# Editing a nanobody against a Veillonella N-acetyltransferase

The target was an N-acetyltransferase from Veillonella sp.

Target sequence: MLDLIITVHDEANVGEIHAYTQDNVLAGRITYVKNDAHHITIEHTYVEEAFNGQGVGGQLVKAAIEYCEANNIKITPVCPYVVHYFEKHADEVASVLYK

Starting nanobody, numbered sequentially: QVQLVESGGGSVQAGGSLRLSCAASGYTDSIKAYAWFRQAPGKGDERVAVITRQFSLTNYADSVKGRFTISQDNAKNTVYLQMNSLKPEDTALYYCASLPGLSRSGDYDNWGQGTQVTVSS

Computed backbone of the complex, before any changes:
Amino acid sequence: MLDLIITVHDEANVGEIHAYTQDNVLAGRITYVKNDAHHITIEHTYVEEAFNGQGVGGQLVKAAIEYCEANNIKITPVCPYVVHYFEKHADEVASVLYK
Amino acid sequence: QVQLVESGGGSVQAGGSLRLSCAASGYTDSIKAYAWFRQAPGKGDERVAVITRQFSLTNYADSVKGRFTISQDNAKNTVYLQMNSLKPEDTALYYCASLPGLSRSGDYDNWGQGTQVTVSS
């Protein structure tokens, strides 16, 4: 498992979650729009080609879930990667899935 | 059961700094996130800062962004709040809270007794 540093870059209407290696190389990111204070839509997941197959996407989604749980935010997944993740991990994401 | 004990409060002039600490004990492996809250006289509770345990993801109230920094040392089960450029309106009882691993969706259910911060002009 790649040891990543995850950061959140939250703005007024949009935000991103970034994953960096310990050497500060960007490995991937999630982008989202803020529907309101308690609801985001995750639109895109990007994993840099050099880091494919090393669990970056999964760590980004887990970080998003952790962040949203801690801040009472629900998620609408639109990004196909995150849609698939939510379908395969229904129990894990139940606390944050927007209904 | 998790117990939380705050320290580091006190009196300071406007423009000054304080560093709060919150020590967690008990079933600390169950903690998913920490938060600092404050309650000013005559006002409701305000969540000031959040840090998630696994990824150290932070969130701040607009009233403190750029002045306050939350951090954690998970080896010591301790969370900190560095408060810089303090203003009289930051005067409040500051207390920490923890989010359990089997969360009832955003409910911080353990908190300490608090530590008083007083900022004079």
């Amino acid at each position: 498992m790649l040891d990543l540093i995850i950061t959140v870059h939250d703005e007024a209407n949009v935000g991103e979650i970034h994953a960096y290696t310990q050497d500060n190389v960007l490995a991937g990111r999630i982008t989202y729009v803020k529907n309101d204070a308690h609801h985001i839509t995750i639109e895109h997941t990007y994993v840099e080609e050099a880091f494919n197959g090393q669990g970056v996407g999964g760590q980004l989604v887990k970080a998003a879930i952790e962040y949203c749980e801690a801040n009472n935010i629900k998620i609408t997944p639109v990004c196909p990667y995150v849609v698939h993740y939510f379908e395969k991990h229904a129990d894990e994401v139940a606390s944050v899935l927007y209904k | 059961q998790v117990q939380l004990v705050e320290s580091g409060g006190g009196s300071v002039q406007a423009g000054g700094s304080l560093r709060l600490s919150c020590a967690a004990s008990g079933y600390t492996d169950s903690i998913k996130a920490y938060a600092w809250f404050r309650q000013a006289p005559g006002k409701g509770d305000e969540r000031v800062a959040v840090i998630t345990r696994q990824f150290s993801l932070t969130n701040y109230a607009d009233s403190v962004k750029g002045r306050f920094t939350i951090s954690q040392d998970n080896a010591k089960n301790t969370v900190y709040l560095q408060m810089n450029s303090l203003k009289p309106e930051d005067t409040a009882l500051y207390y920490c809270a923890s989010l359990p691993g089997l969360s009832r969706s955003g409910d911080y259910d353990n908190w300490g007794q608090g530590t008083q911060v007083t900022v004079s002009s």

All structures and binding outcomes here were computed, and none was measured.

## Thr52→Asn + Phe55→Leu + Leu99→Ile + Gly106→Pro

This mutant was predicted to bind far worse than the starting design, which remained the current lead. In the lead, the nanobody's Thr52 hydrogen-bonded to target Glu66, while its Phe55 lay against Ile6, Lys62, Ala63 and Glu66. In CDR3, Leu99 leaned on target Glu69 and Gly106 grazed it. The mutant could not be placed reliably, and no single edit could be blamed.

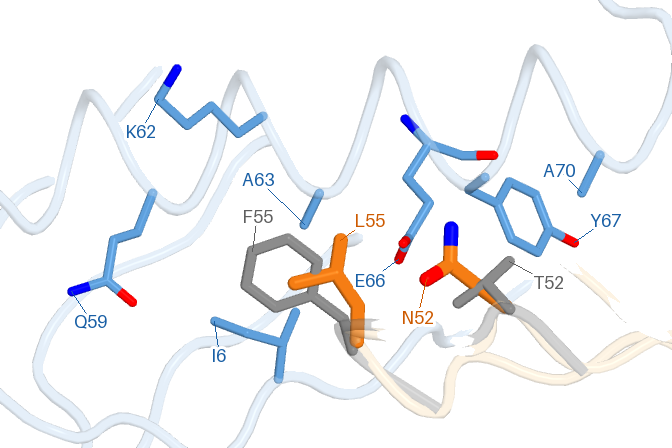
Phe55→Leu and Thr52→Asn overlaid on the lead's pose near target Ile6, Ala63 and Glu66, with old side chains gray, new ones orange and target residues blue. Here and below, any dashes link polar atoms that lie close in one sampled model; some don't hold up in repeat predictions, and the text doesn't count them.

## Phe55→Asn + Gly106→Arg

The pair made a far poorer predicted binder, with no dependable pose. A small polar asparagine probably could not replace the phenyl ring against target Ile6 and Ala63, though a bulky arginine at 106 might also have disturbed CDR3.

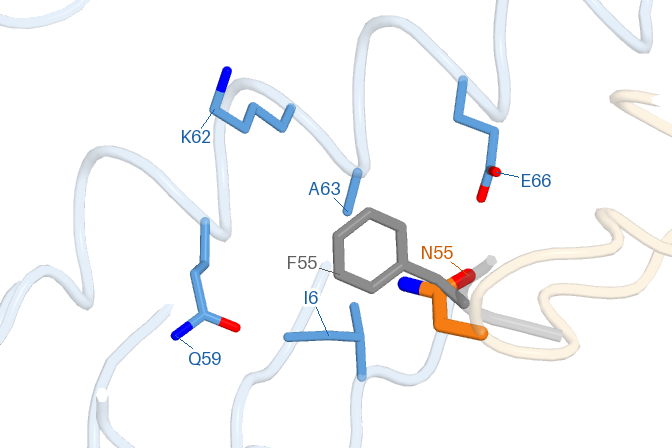
Phe55→Asn overlaid on the lead's pose beside target Ile6, Lys62, Ala63 and Glu66.

## Phe55→Tyr + Leu57→Phe + Leu99→Arg + Gly106→Gln

Predicted binding was again far worse, and the docking was uncertain. The nanobody's Leu57 had nestled among target Ile6, Val8, Ala63 and Tyr67, a largely hydrophobic patch where a rigid ring might not fit. The accompanying edits left that explanation untested.

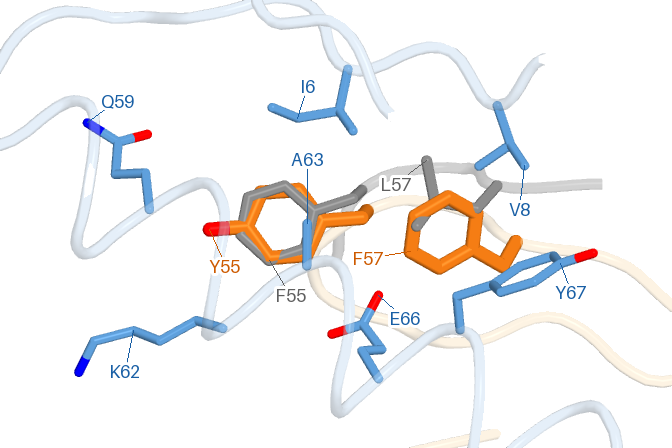
Leu57→Phe and Phe55→Tyr with target Ile6, Val8, Ala63 and Tyr67.

## Thr52→Asp + Leu57→Tyr + Thr58→Pro + Tyr108→Phe

These edits gave a far poorer predicted binder that lacked a trustworthy pose. Aspartate put a negative charge where Thr52 had bonded to the acidic target Glu66, and phenylalanine removed the hydroxyl of Tyr108, which had bonded to the backbone of target Ala70. A ring at 57 or a proline at 58, on the interface's edge, could also have strained CDR2.

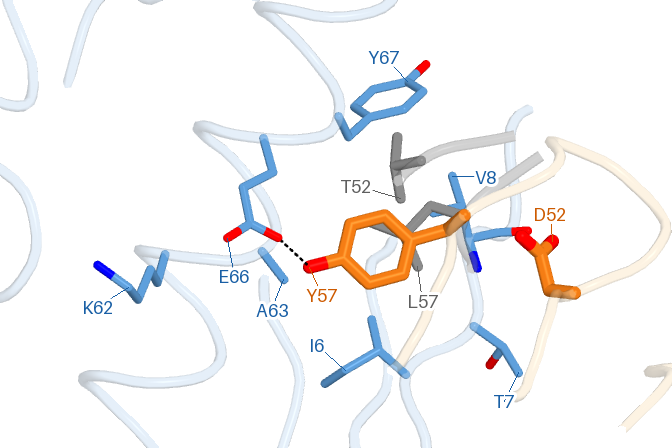
Leu57→Tyr and Thr52→Asp near target Val8, Glu66 and Tyr67.

## Leu57→Phe + Tyr108→Arg

This mutant was predicted to bind far worse and had no reliable placement. Every mutant with a ring at nanobody position 57 had now fared badly, suggesting limited room. However, this one also gave up Tyr108, the partner of target Ala70.

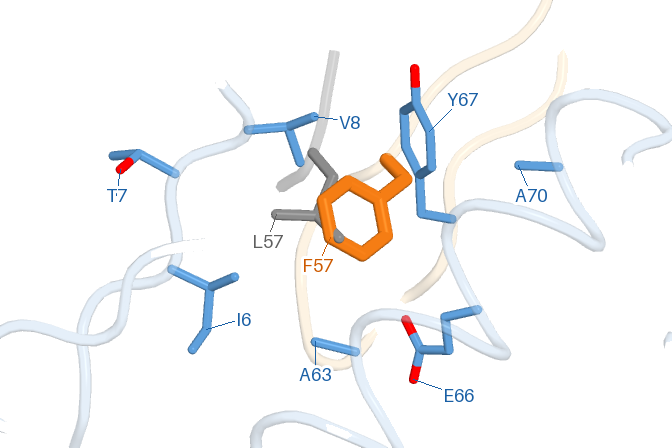
Leu57→Phe among target Ile6, Val8, Ala63 and Tyr67.

## Ala33→Tyr

This edit alone produced a far poorer predicted binder, with no convincing pose. Ala33, in CDR1, had rested directly against target Ala70. Two alanines in contact allow a close approach, and tyrosine was probably too large for the gap.

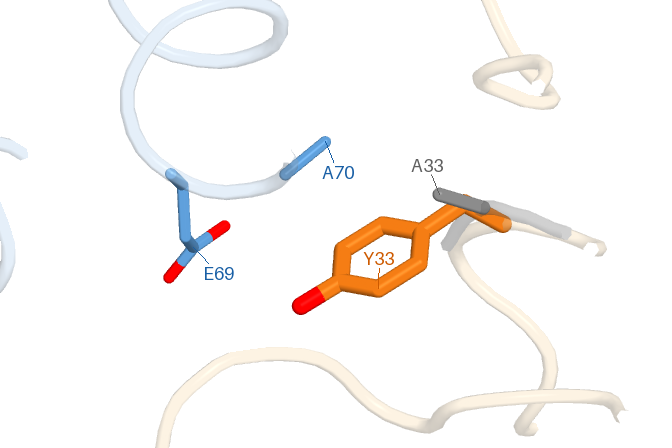
Ala33→Tyr beside target Glu69 and Ala70.

## Thr58→Ile + Tyr108→Phe

The mutant was predicted to bind worse than the current lead and was dropped. Nanobody residue 58 only brushed target Tyr67, before and after. Phe108 stayed near target Ala70 but could not hydrogen-bond to its backbone, making the missing hydroxyl the likelier cause.

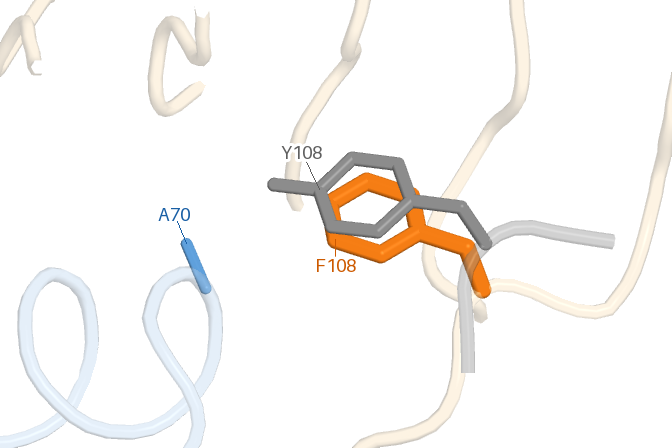
Tyr108→Phe next to target Ala70.

## Arg53→Tyr + Gln54→Tyr

Together these made a better predicted binder, which became the current lead. The contacts did not explain the gain: nanobody residue 53 still skimmed target Glu66, and residue 54 still bonded to it through the backbone, an interaction that needs no particular side chain.

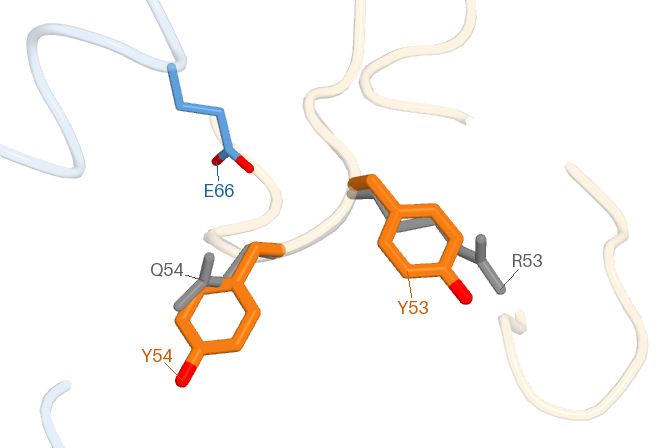
Gln54→Tyr and Arg53→Tyr near target Glu66.

## Asn59→Ser

With this edit the nanobody was predicted to bind better, and the mutant took over as the current lead. Asn59 had hydrogen-bonded to target Tyr67 and pressed against Tyr67 and Asn71. Serine traded those contacts for a hydrogen bond to Asn71. A shorter polar side chain may have fitted more comfortably here.

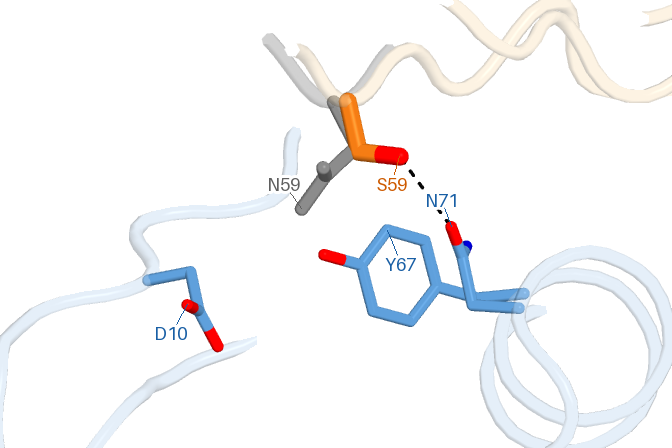
Asn59→Ser with target Asp10, Tyr67 and Asn71.

## Thr52→Ser + Tyr54→Phe + Ser105→Pro + Tyr108→Leu

The result was a far poorer predicted binder whose position on the target was unresolved. Serine kept a hydroxyl at 52 but lacked threonine's methyl group, and leucine could not make Tyr108's bond to target Ala70. Tyr54 had bonded through its backbone and Ser105 had only skirted target Asn72, although proline could have reshaped CDR3.

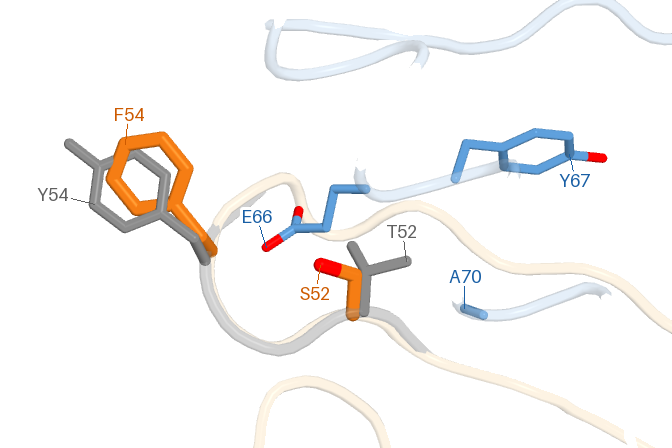
Thr52→Ser and Tyr54→Phe overlaid on the lead's pose near target Glu66, Tyr67 and Ala70.

## Lys32→Ala + Phe55→Val

This pair was predicted to bind far worse, and no credible complex emerged. Alanine removed the salt bridge from the nanobody's Lys32 to target Glu69, while valine offered much less surface than Phe55 to target Ile6, Lys62 and Ala63. Either loss might have been enough.

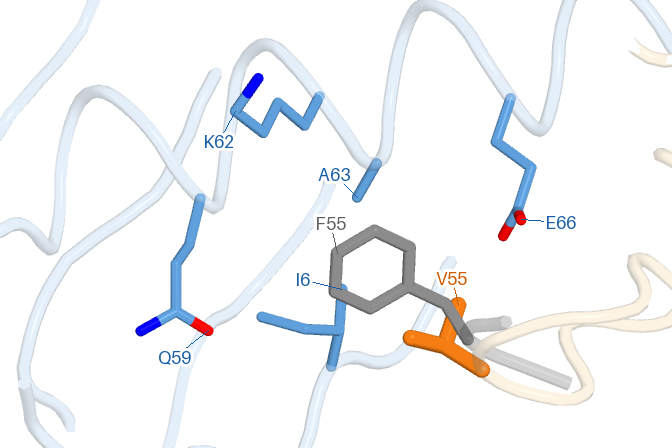
Phe55→Val overlaid on the lead's pose beside target Ile6, Lys62, Ala63 and Glu66.

## Lys32→Arg + Phe55→Tyr + Leu57→Ile + Asp107→Asn

This mutant was a better predicted binder, and all its edits passed into the current lead. Arg32 formed salt bridges with both Glu66 and Glu69 of the target, where lysine had reached only Glu69. Tyr55 preserved the ring's contacts and added a hydrogen bond to target Gln59, while Ile57 met the same hydrophobic patch as leucine.

Asn107, like the aspartate before it, made no lasting contact, but the nanobody's Arg104 gained a backbone hydrogen bond to target Lys74. Adding polar bonds while keeping the packing plausibly helped, though the credit could not be divided. Tyr55 was evidently acceptable, so its earlier poor showing probably reflected the edits that accompanied it.

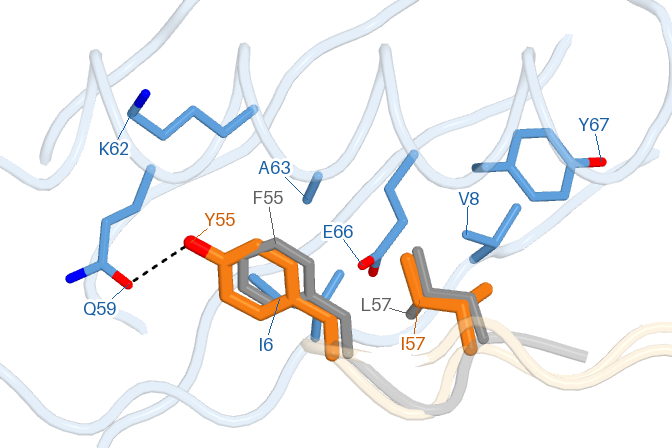
Phe55→Tyr and Leu57→Ile with target Ile6, Val8, Gln59, Ala63 and Tyr67.

## Tyr55→Ala

Removing the ring left a far poorer predicted binder. Ala55 still touched target Ile6 and kept the backbone bond to Glu66, but it lost the packing against Lys62, Ala63 and Glu66 and the bond to Gln59. The nanobody's Tyr54 settled against Glu66 without making up the loss. This single edit showed how much the prediction depended on the side chain at 55.

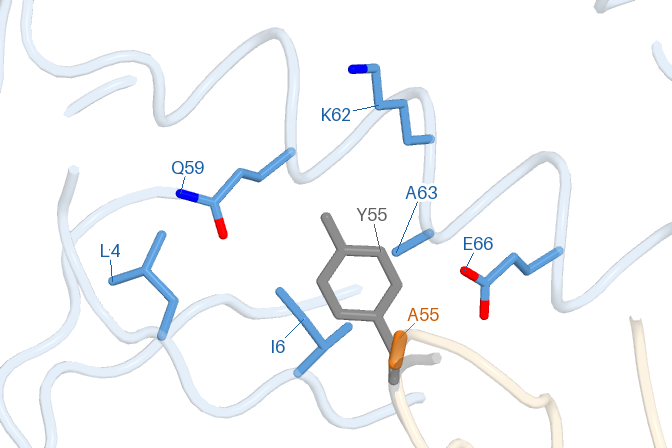
Tyr55→Ala near target Ile6, Gln59, Lys62, Ala63 and Glu66.

## Ala33→Ile + Val50→Met + Leu102→Asn + Ser105→His

The mutant was predicted to bind far worse and could not be docked with confidence. The nanobody's Val50, Leu102 and Ser105 had made only glancing contacts, whereas Ala33 sat against target Ala70. Crowding at 33 would fit the earlier tyrosine result, though this mutant did not isolate it.

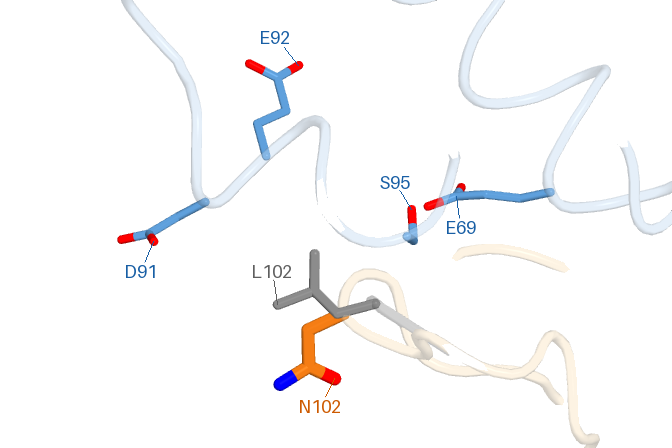
Leu102→Asn near target Glu69, Asp91, Glu92 and Ser95.

## Val50→Thr + Tyr55→Val + Ile57→Met + Gly106→Asp

A far poorer predicted binder resulted, again without a settled pose. Losing the nanobody's ring at 55 was the strongest suspect, given the alanine result. Methionine also changed the shape facing target Ile6 and Val8, Thr50 added polarity near Ala70, and Asp106 brought negative charge toward Glu69.

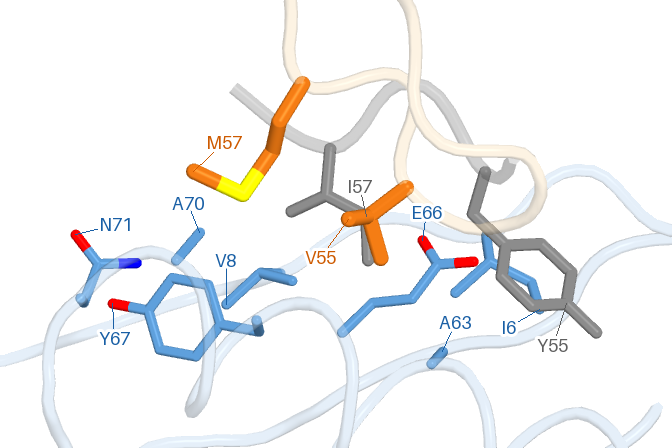
Tyr55→Val and Ile57→Met with target Ile6, Val8, Ala63 and Tyr67.

## Tyr54→Asn + Ser59→Met

This pair was predicted to bind worse, despite some new contacts. Asn54 added a hydrogen bond to target Glu66, and Met59 lay against Tyr67, which serine only grazed in the current lead. Meanwhile, the nanobody's Ala33 lost contact with Ala70, and its Tyr55 lost the bond to Gln59. Its Arg104 met target Ser95 but came close to the like-charged Lys99. The interface had apparently shifted at a net cost.

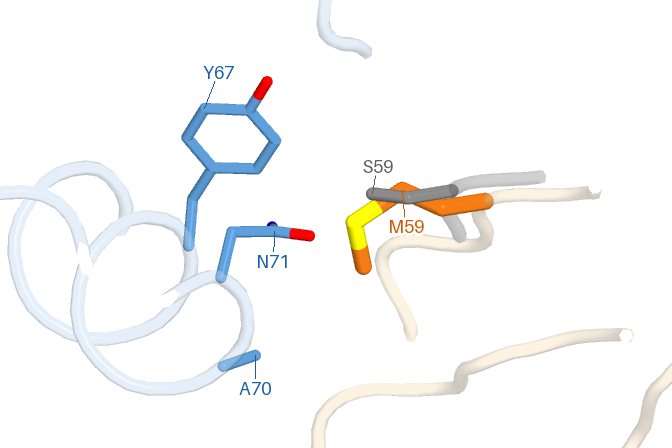
Ser59→Met beside target Tyr67, Ala70 and Asn71.

## Tyr54→Phe + Tyr55→Lys

These edits yielded a far poorer predicted binder. Phe54 took over much of the old ring's site, against target Gln59, Lys62, Ala63 and Glu66. Lys55 still touched Ile6, but now formed a salt bridge with Asp3 and bonded to the Leu4 backbone, and the nanobody's Arg32 leaned onto Glu66.

The rearrangement cost the hydrogen bonds from nanobody Thr52 to target Glu66 and from framework Arg47 to the Ala70 backbone, along with Ile57's contact with Ile6. The new contacts apparently could not replace these.

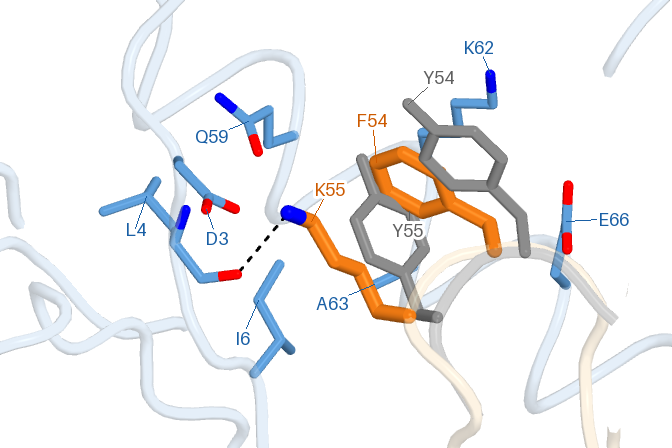
Tyr55→Lys and Tyr54→Phe with target Asp3, Leu4, Ile6, Lys62 and Glu66.

## Leu102→Lys + Arg104→Glu

This mutant was predicted to bind about as well as the current lead, which was retained. Lys102, like leucine, only brushed target Glu69, Asp91 and Ser95. Glu104 kept the hydrogen bond to target Lys74 despite the charge reversal, presumably because that bond used the nanobody's backbone.

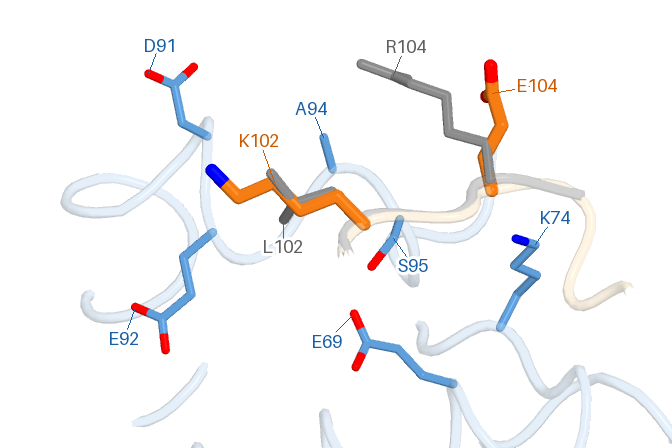
Arg104→Glu and Leu102→Lys near target Glu69, Lys74, Asp91 and Ser95.

## Thr52→Gln

On its own, this edit made a far poorer predicted binder with no reliable pose. The nanobody's Thr52 had both touched and hydrogen-bonded to target Glu66. Glutamine can also donate hydrogen bonds, but was probably too long. Mutants carrying asparagine, aspartate or serine here had fared badly too, albeit alongside other edits, hinting that threonine's particular shape mattered.

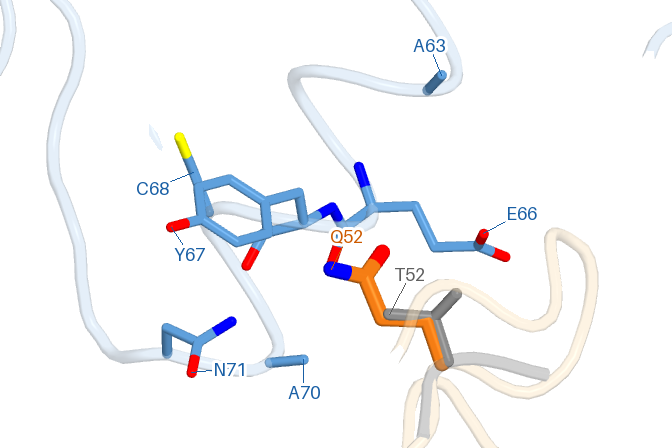
Thr52→Gln overlaid on the lead's pose near target Glu66, Tyr67 and Ala70.

## The final design

The best design carried Lys32→Arg + Arg53→Tyr + Gln54→Tyr + Phe55→Tyr + Leu57→Ile + Asn59→Ser + Asp107→Asn. It was predicted to bind far better than the starting nanobody, and its interface was modelled with confidence.

Final sequence: QVQLVESGGGSVQAGGSLRLSCAASGYTDSIRAYAWFRQAPGKGDERVAVITYYYSITSYADSVKGRFTISQDNAKNTVYLQMNSLKPEDTALYYCASLPGLSRSGNYDNWGQGTQVTVSS

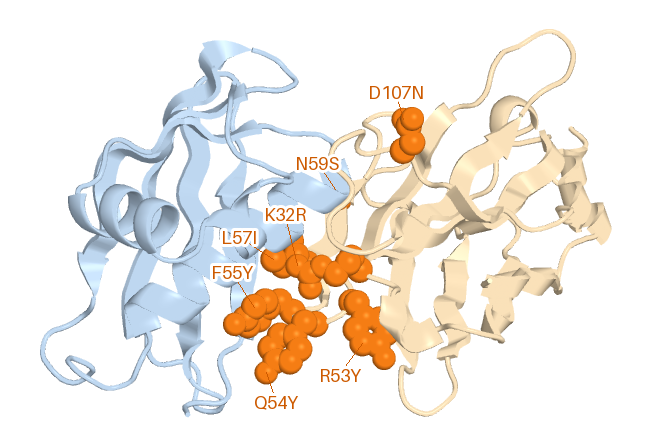
The whole final complex, with the target pale blue, the nanobody pale orange and the side chains that differ from the start as orange spheres.

## What this target wants from a binder

The predictions favored a close fit along the target helix running from Gln59 to Asn71 and the neighboring strand bearing Ile6 and Val8. They favored an aromatic ring at nanobody position 55, with tyrosine also reaching target Gln59, and a branched aliphatic residue, leucine or isoleucine, at 57. Threonine at 52 and a positive charge at 32 suited target Glu66 and Glu69, with Arg32 bridging both.

Around target Ala70 and Asn71, the favored arrangement was a small Ala33, a short polar Ser59, and hydrogen bonds from Arg47 and Tyr108. The nanobody's Leu99 rested on target Glu69, though neither it nor Arg47 was tested alone. Tyrosines at 53 and 54 helped as a pair for unclear reasons, while 102 and 104 tolerated a joint change of charge.

The predictions argued most clearly against removing the ring at 55, adding bulk at 33 or lengthening the side chain at 52. Rings at 57 and loss of the Tyr108 hydroxyl also looked unfavorable, but only appeared alongside other edits. New contacts tended to improve predicted binding only when the central ones stayed in place.